Mutating a minibinder against ribosomal protein bL21

The target was the bacterial large ribosomal subunit protein bL21.

Target sequence: MYAVVETGGKQYRVAPGQKVRVDRLEGELGSEVTLDHVLVVVDDNHNLTAGNPTVAGAVVSARIVEQHRERKVLVFKYAKRKRRRVKTGSRHYYTTLHIGEIRN

Starting binder: GYKEDKYENFNIWYEIAQEFKKQLYKKAGSEKKYKIIGENFKKFDVKFNAFMEANEEEEDEEEQEELEKEFIKLLIKLIKAIKKFVKQ

Co-folded model of the target and the binder:
Amino acid sequence: MYAVVETGGKQYRVAPGQKVRVDRLEGELGSEVTLDHVLVVVDDNHNLTAGNPTVAGAVVSARIVEQHRERKVLVFKYAKRKRRRVKTGSRHYYTTLHIGEIRN
Amino acid sequence: GYKEDKYENFNIWYEIAQEFKKQLYKKAGSEKKYKIIGENFKKFDVKFNAFMEANEEEEDEEEQEELEKEFIKLLIKLIKAIKKFVKQ
């Protein structure tokens, strides 16, 4: 069983017991968060439930286990002519979540 | 998240599509069903690339979100249609 959730404009595949690295969320280590932008749920029989855009009543519980701020991220800018642009590294902040339950 | 983030979103859905393809192959049970699964996922690959190119060229974040939603709906319809066919 897994779900696809959306947070910070990015989508993440999550399953119970997984650790997932997402863009920074507010909260202290050990605090619980609820991910309520659930786009799909796939059960153990590969039955897919999809939302429009979110699955009504679906939530994913998670706990913050890491707040990290030392990752170099390459930023790409695309020109109209599709030439490669100068790449710049920037510091990126992320949160590691320990996924609890997927409630559908 | 910017254009790079949008590529990551499409890749997640592509990986999900490949997993459903594998599950459908396991349940196919016949050469005819196996072939139809393969043909439909080849067509899906073409559409996936077209959606990625359209999304890359689109600079409006709201339009990018709409392209993404459209692609997700297409994938869901594909999976449901093939699954129904394989069960027959």
């Amino acid at each position: 069983m897994y779900a696809v959730v959306e947070t910070g404009g990015k989508q993440y595949r999550v399953a119970p017991g997984q650790k997932v690295r997402v863009d920074r969320l507010e909260g202290e280590l050990g605090s619980e968060v609820t991910l309520d932008h659930v786009l799909v749920v796939v059960d153990d029989n590969h039955n897919l439930t999809a939302g429009n855009p979110t699955v009504a009543g679906a939530v994913v519980s998670a706990r913050i286990v890491e707040q990290h701020r030392e990752r170099k991220v390459l930023v790409f800018k695309y020109a109209k002519r599709k030439r490669r642009r100068v790449k710049t590294g920037s510091r990126h902040y992320y949160t590691t979540l320990h996924i609890g339950e997927i409630r559908n | 998240g910017y254009k790079e983030d949008k590529y990551e979103n499409f890749n997640i859905w592509y990986e999900i599509a490949q997993e459903f393809k594998k599950q459908l192959y396991k349940k196919a049970g016949s050469e005819k069903k196996y072939k139809i699964i393969g043909e439909n996922f080849k067509k899906f690959d073409v559409k996936f690339n077209a959606f990625m190119e359209a999304n890359e060229e689109e600079e409006d974040e709201e339009e990018q979100e709409e392209l993404e939603k459209e692609f997700i709906k297409l994938l869901i319809k594909l999976i449901k249609a093939i699954k129904k066919f394989v069960k027959q």

All structures and binding changes came from a prediction model's assessment of each variant, not from measurement.

The first candidate carried E8→W and E19→N, and scored far below the starting design. The binder's E19, on helix 1, had formed a salt bridge with the target's R13, while its E8 had no lasting partner. Neutral asparagine cannot supply that charge pair, a plausible cost, but the variant could not be placed reliably.

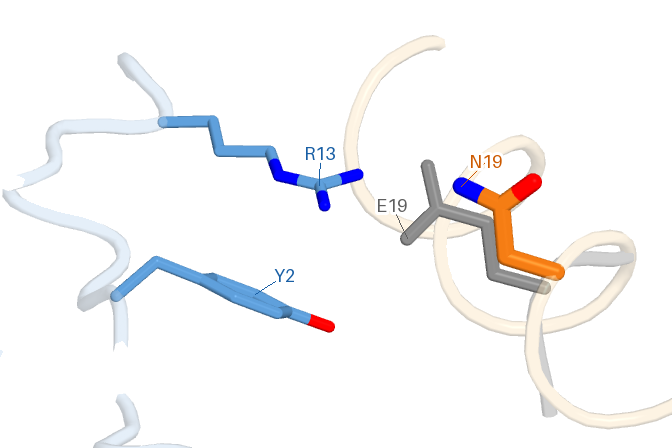
E19→N overlaid on the earlier pose, with the old side chain gray, the new one orange and the target's Y2 and R13 blue. Each close-up shows one of several predicted models, with close polar atoms joined by dashes; a bond that most other predictions lack is treated as absent in the text.

With E4→Y, D5→M and N9→A, computed binding fell steeply. The binder's loop residue D5 had paired with the target's K10, and its N9 had hydrogen-bonded to the target backbone at G9 and Q11. No trustworthy pose emerged, and the three mutations could not be judged separately.

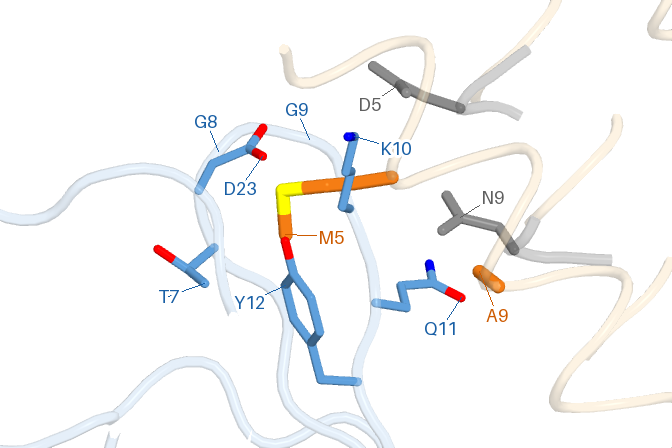
N9→A and D5→M overlaid on the earlier pose, near the target's G9, K10 and Q11.

Combining F20→I, E56→Y and I76→V sharply decreased predicted affinity. The binder's F20 had rested against the target's V42, H46 and L48, and its I76, on helix 3, against L48 and A50. Smaller side chains might cover this largely nonpolar patch poorly, though the complex was too uncertain to tell.

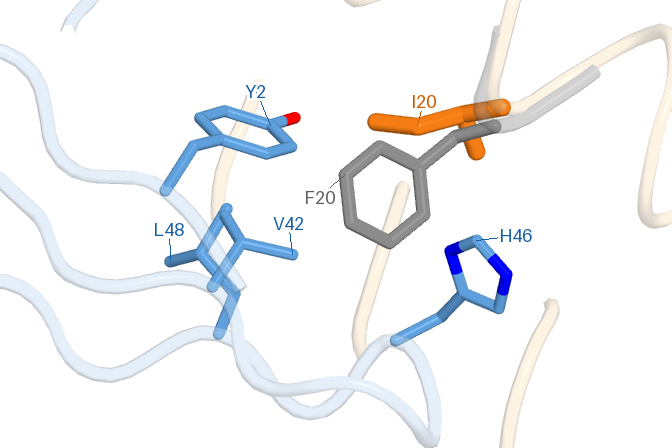
F20→I overlaid on the earlier pose, beside the target's V42, H46 and L48.

The pair D5→L and I12→T also scored far below the start, without a dependable pose. Leucine removed the charge facing the target's K10, while threonine put a polar group where the binder's I12 had grazed the target's Q11 and Y12. Either could have mattered.

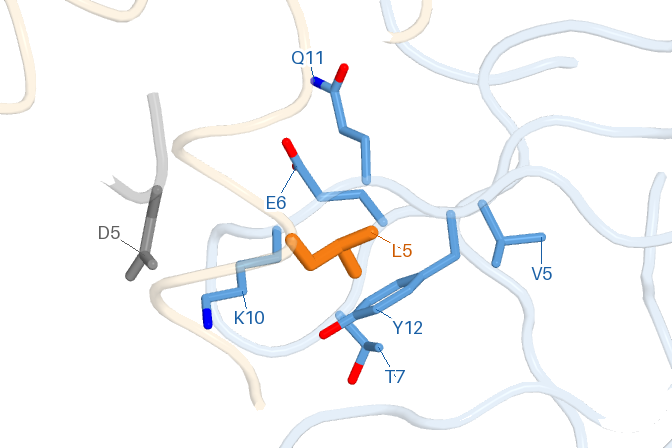
D5→L overlaid on the earlier pose, near the target's K10.

Next came F20→Q, I72→R and I79→V, and computed binding went up, making this the best design so far. In a shifted pose, the binder's Q20 still lay against the target's L48 but traded the ring's other packing for a hydrogen bond to the H46 backbone. An amide may suit that exposed strand backbone, although the mutations were not separated. On binder helix 3, R72 only brushed the target's Q11 and L39, and V79 its L48.

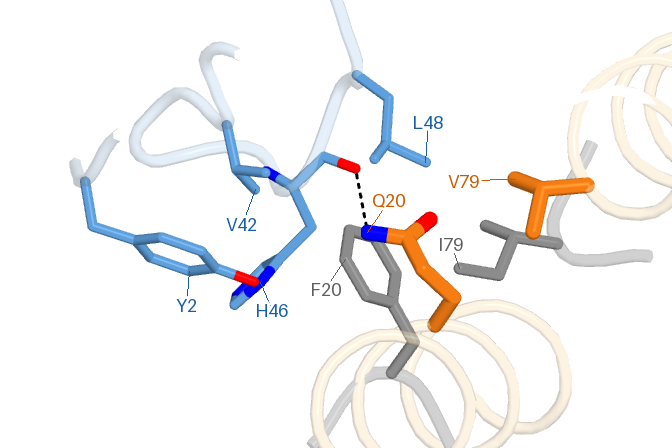
F20→Q and I79→V beside the target's V42, H46 and L48.

Adding E31→S and E65→K increased predicted affinity again, and both were kept. Neither position, on binder helices 2 and 3, held a steady contact before or after. The binder became more positive and its pose moved, but the contacts did not explain the gain.

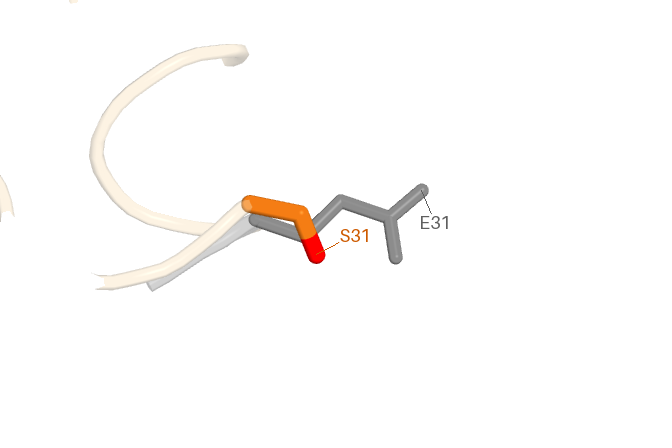
E31→S, with the old binder overlaid on the new pose and no target residue close enough to draw.

A candidate with K3→D and E68→T scored below the best design so far. The binder's E68 had sat near the target's like-charged E6, whereas threonine skimmed the target's Q11. Removing that repulsion should have helped, as should a new salt bridge from the binder's E15 to the target's R13, so the decline had no evident cause.

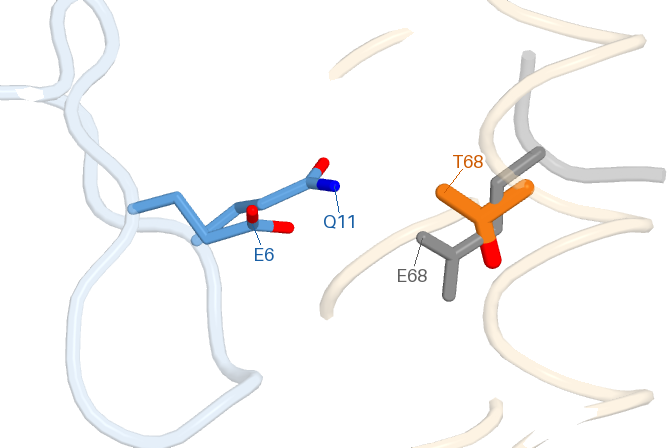
E68→T near the target's E6 and Q11.

Pairing K3→D with Q23→N left computed binding about level, and neither was adopted here. The binder's N23 leaned on the target's H46 as glutamine had, suggesting that this contact tolerated a shorter amide.

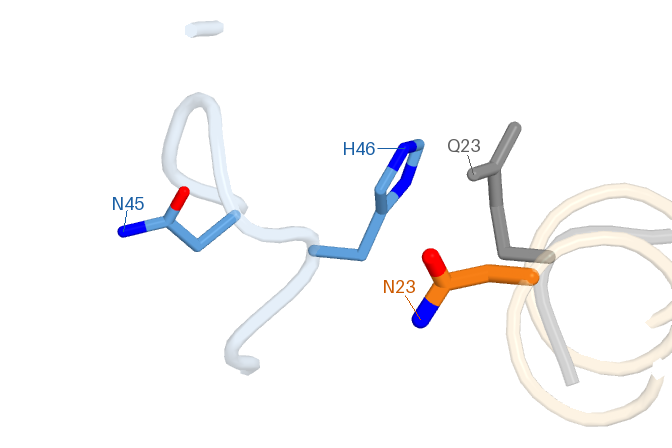
Q23→N beside the target's N45 and H46.

Under N11→S and I12→T, predicted affinity decreased. The binder's I12 had by now settled against the target's V4 and Q11, and threonine exchanged that packing for a hydrogen bond to the Q11 backbone. Since binder position 11 had no regular partner, lost hydrophobic contact seemed the likelier cause.

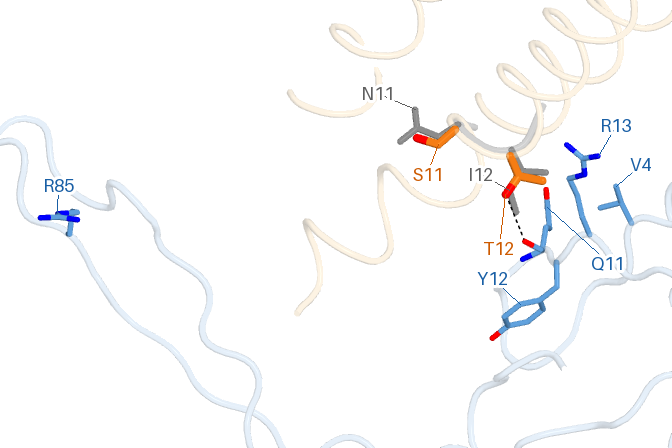
I12→T and N11→S near the target's V4, Q11 and Y12.

The mutations I16→V, G38→L and L67→E sent computed binding far down. The binder's I16 had pressed against the target's Y2, which the shorter valine scarcely reached, and its K83 lost a hydrogen bond to the target's H46 backbone. The other two sites made no stable target contact but might have disturbed the binder's own helices.

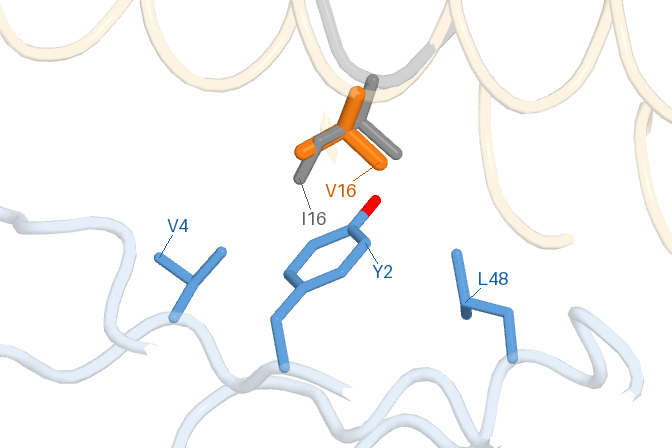
I16→V among the target's Y2, V4 and L48.

With I12→K and W13→V, the candidate scored far below the best design so far and had no credible pose. The binder's W13 had covered the target's V4, L39 and V40 while hydrogen-bonding to its Q11. Valine offers neither that breadth nor a side-chain donor, and lysine brought charge to the neighbouring packing position, so both may have contributed.

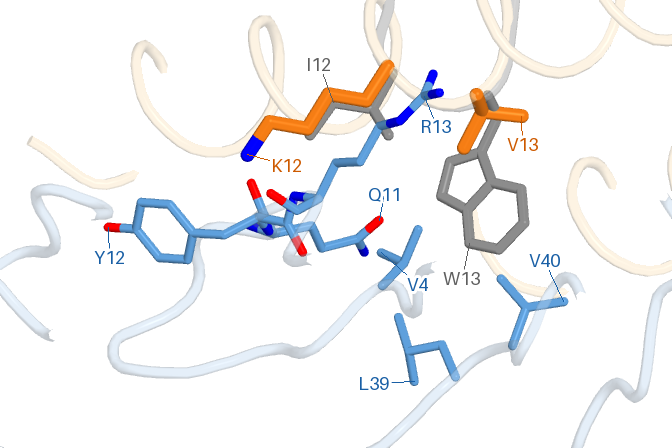
W13→V and I12→K overlaid on the earlier pose, near the target's V4, Q11, L39 and V40.

Introducing N11→K, E19→L and K83→Y lowered predicted affinity. The binder's L19 still touched the target's Y2 and R13, but without glutamate's hydrogen bond and salt bridge. Its Y83 lost lysine's hydrogen bonds to the target's H46 and N47, and its Q20 also released the H46 backbone. A new bridge from the binder's E15 to the target's R13 apparently did not compensate.

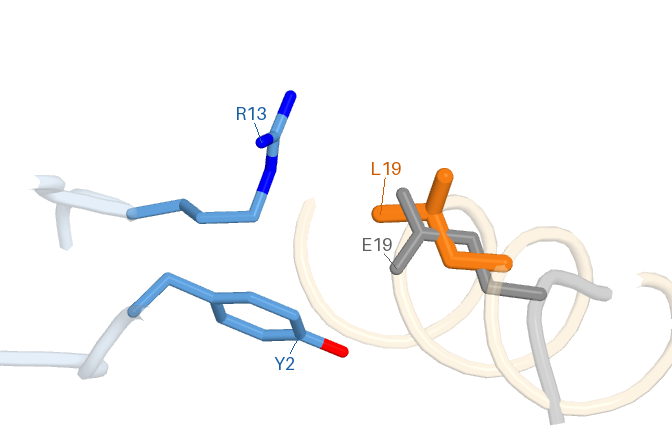
E19→L beside the target's Y2 and R13.

After K6→V and I16→V, computed binding dropped markedly. Binder position 6 had no persistent contact, and V16 this time stayed against the target's Y2, though the pose moved and the binder's R72 lost its packing with the target's L39. These changes hardly explained so large a fall, but two poor results with valine suggested a preference for isoleucine at 16.

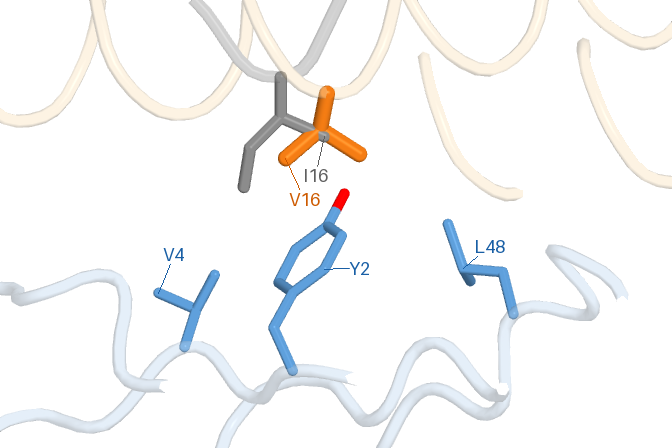
I16→V with the target's Y2, V4 and L48.

The candidate bearing E19→D and Q20→Y scored far lower as well. The binder's D19 retained the salt bridge to the target's R13 but lost the hydrogen bond to its Y2, perhaps for lack of reach. The binder's Y20 still bonded to the target's H46 backbone, but lay against H46 instead of L48. Keeping one polar link at each site was seemingly not enough.

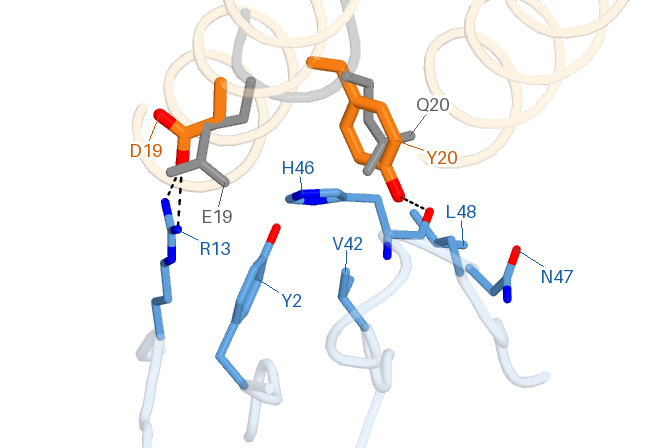
Q20→Y and E19→D near the target's Y2, R13, H46 and L48.

Predicted affinity was essentially unchanged by K6→R and K27→T, which were not carried forward. The binder gained a glancing contact with the target's G9 and lost one with its N45, both apparently peripheral.

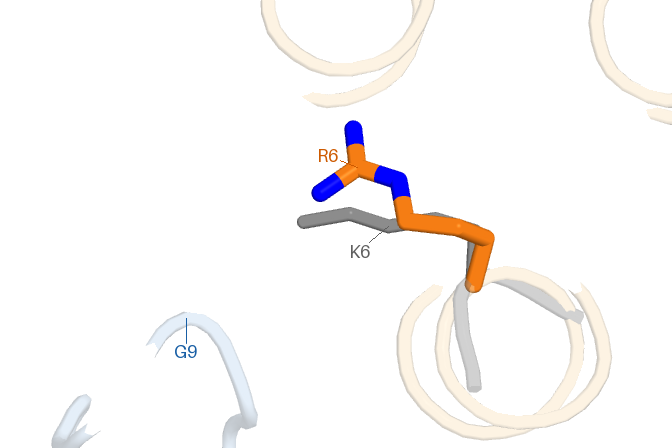
K6→R near the target's G9, with the old binder overlaid on the new pose.

With W13→L, E68→S and K69→M, computed binding went down a long way. The binder's L13 gave up tryptophan's packing against the target's V4, L39 and V40 and only grazed its Q11. The binder's S68 gained a hydrogen bond to that glutamine, while M69 had no steady partner. Losing the indole was the likeliest cause, though it was not tested alone.

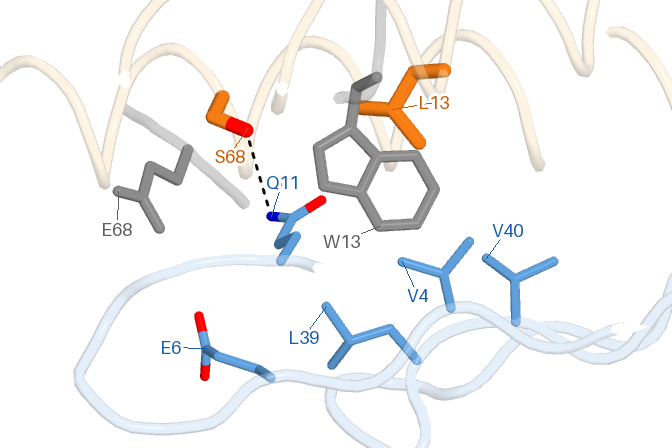
W13→L and E68→S near the target's V4, E6, Q11, L39 and V40.

Together, K3→D and N9→A scored above the best design so far and were kept. The binder's A9 lost asparagine's hydrogen bond to the target's Q11 backbone but stayed against that residue. As the pose shifted, the binder's I12 gained packing with the target's Y12, and its D3 lightly touched the target's K72. Small, helix-favoring alanine may have allowed a closer fit. K3→D had brought no gain in its earlier pairings, but a contribution here could not be excluded.

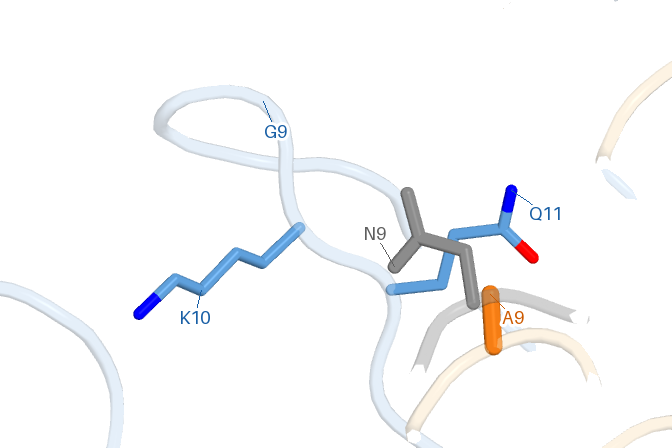
N9→A beside the target's G9, K10 and Q11.

That candidate was the best overall, carrying K3→D, N9→A, F20→Q, E31→S, E65→K, I72→R and I79→V. It scored far above the start, with a confidently predicted interface.

Final binder: GYDEDKYEAFNIWYEIAQEQKKQLYKKAGSSKKYKIIGENFKKFDVKFNAFMEANEEEEDEEEQKELEKEFRKLLIKLVKAIKKFVKQ

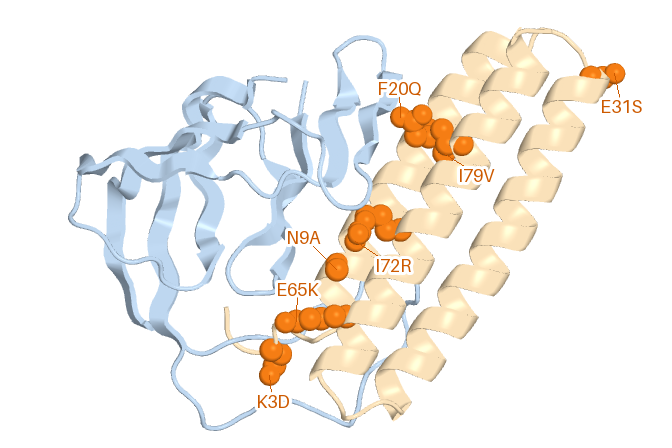
The final complex, with the target pale blue, the binder pale orange and side chains that differ from the start as orange spheres.

Against this target, the predictions favored a binder whose helix 1 laid hydrophobic side chains across the strands: tryptophan at 13 for the target's V4, L39, V40 and Q11, isoleucine at 12 for its V4, Q11 and Y12, and isoleucine at 16 for its Y2, with a small alanine accommodated at 9. Beside these they favored polar groups of suitable reach, namely glutamate at 19 for the target's Y2 and R13, glutamine at 20 and lysine at 83 for its H46 backbone, and an amide at 23 against H46. The binder's I76 added nonpolar contact with the target's A50.

The predictions disfavored candidates that shrank binder positions 13 or 16, made 12 polar or charged, replaced glutamate at 19, or put tyrosine at 20 or 83. Because mutations always came in groups, these preferences remain inferences, but a new hydrogen bond or salt bridge repeatedly failed to raise predicted affinity when established contacts were lost alongside it.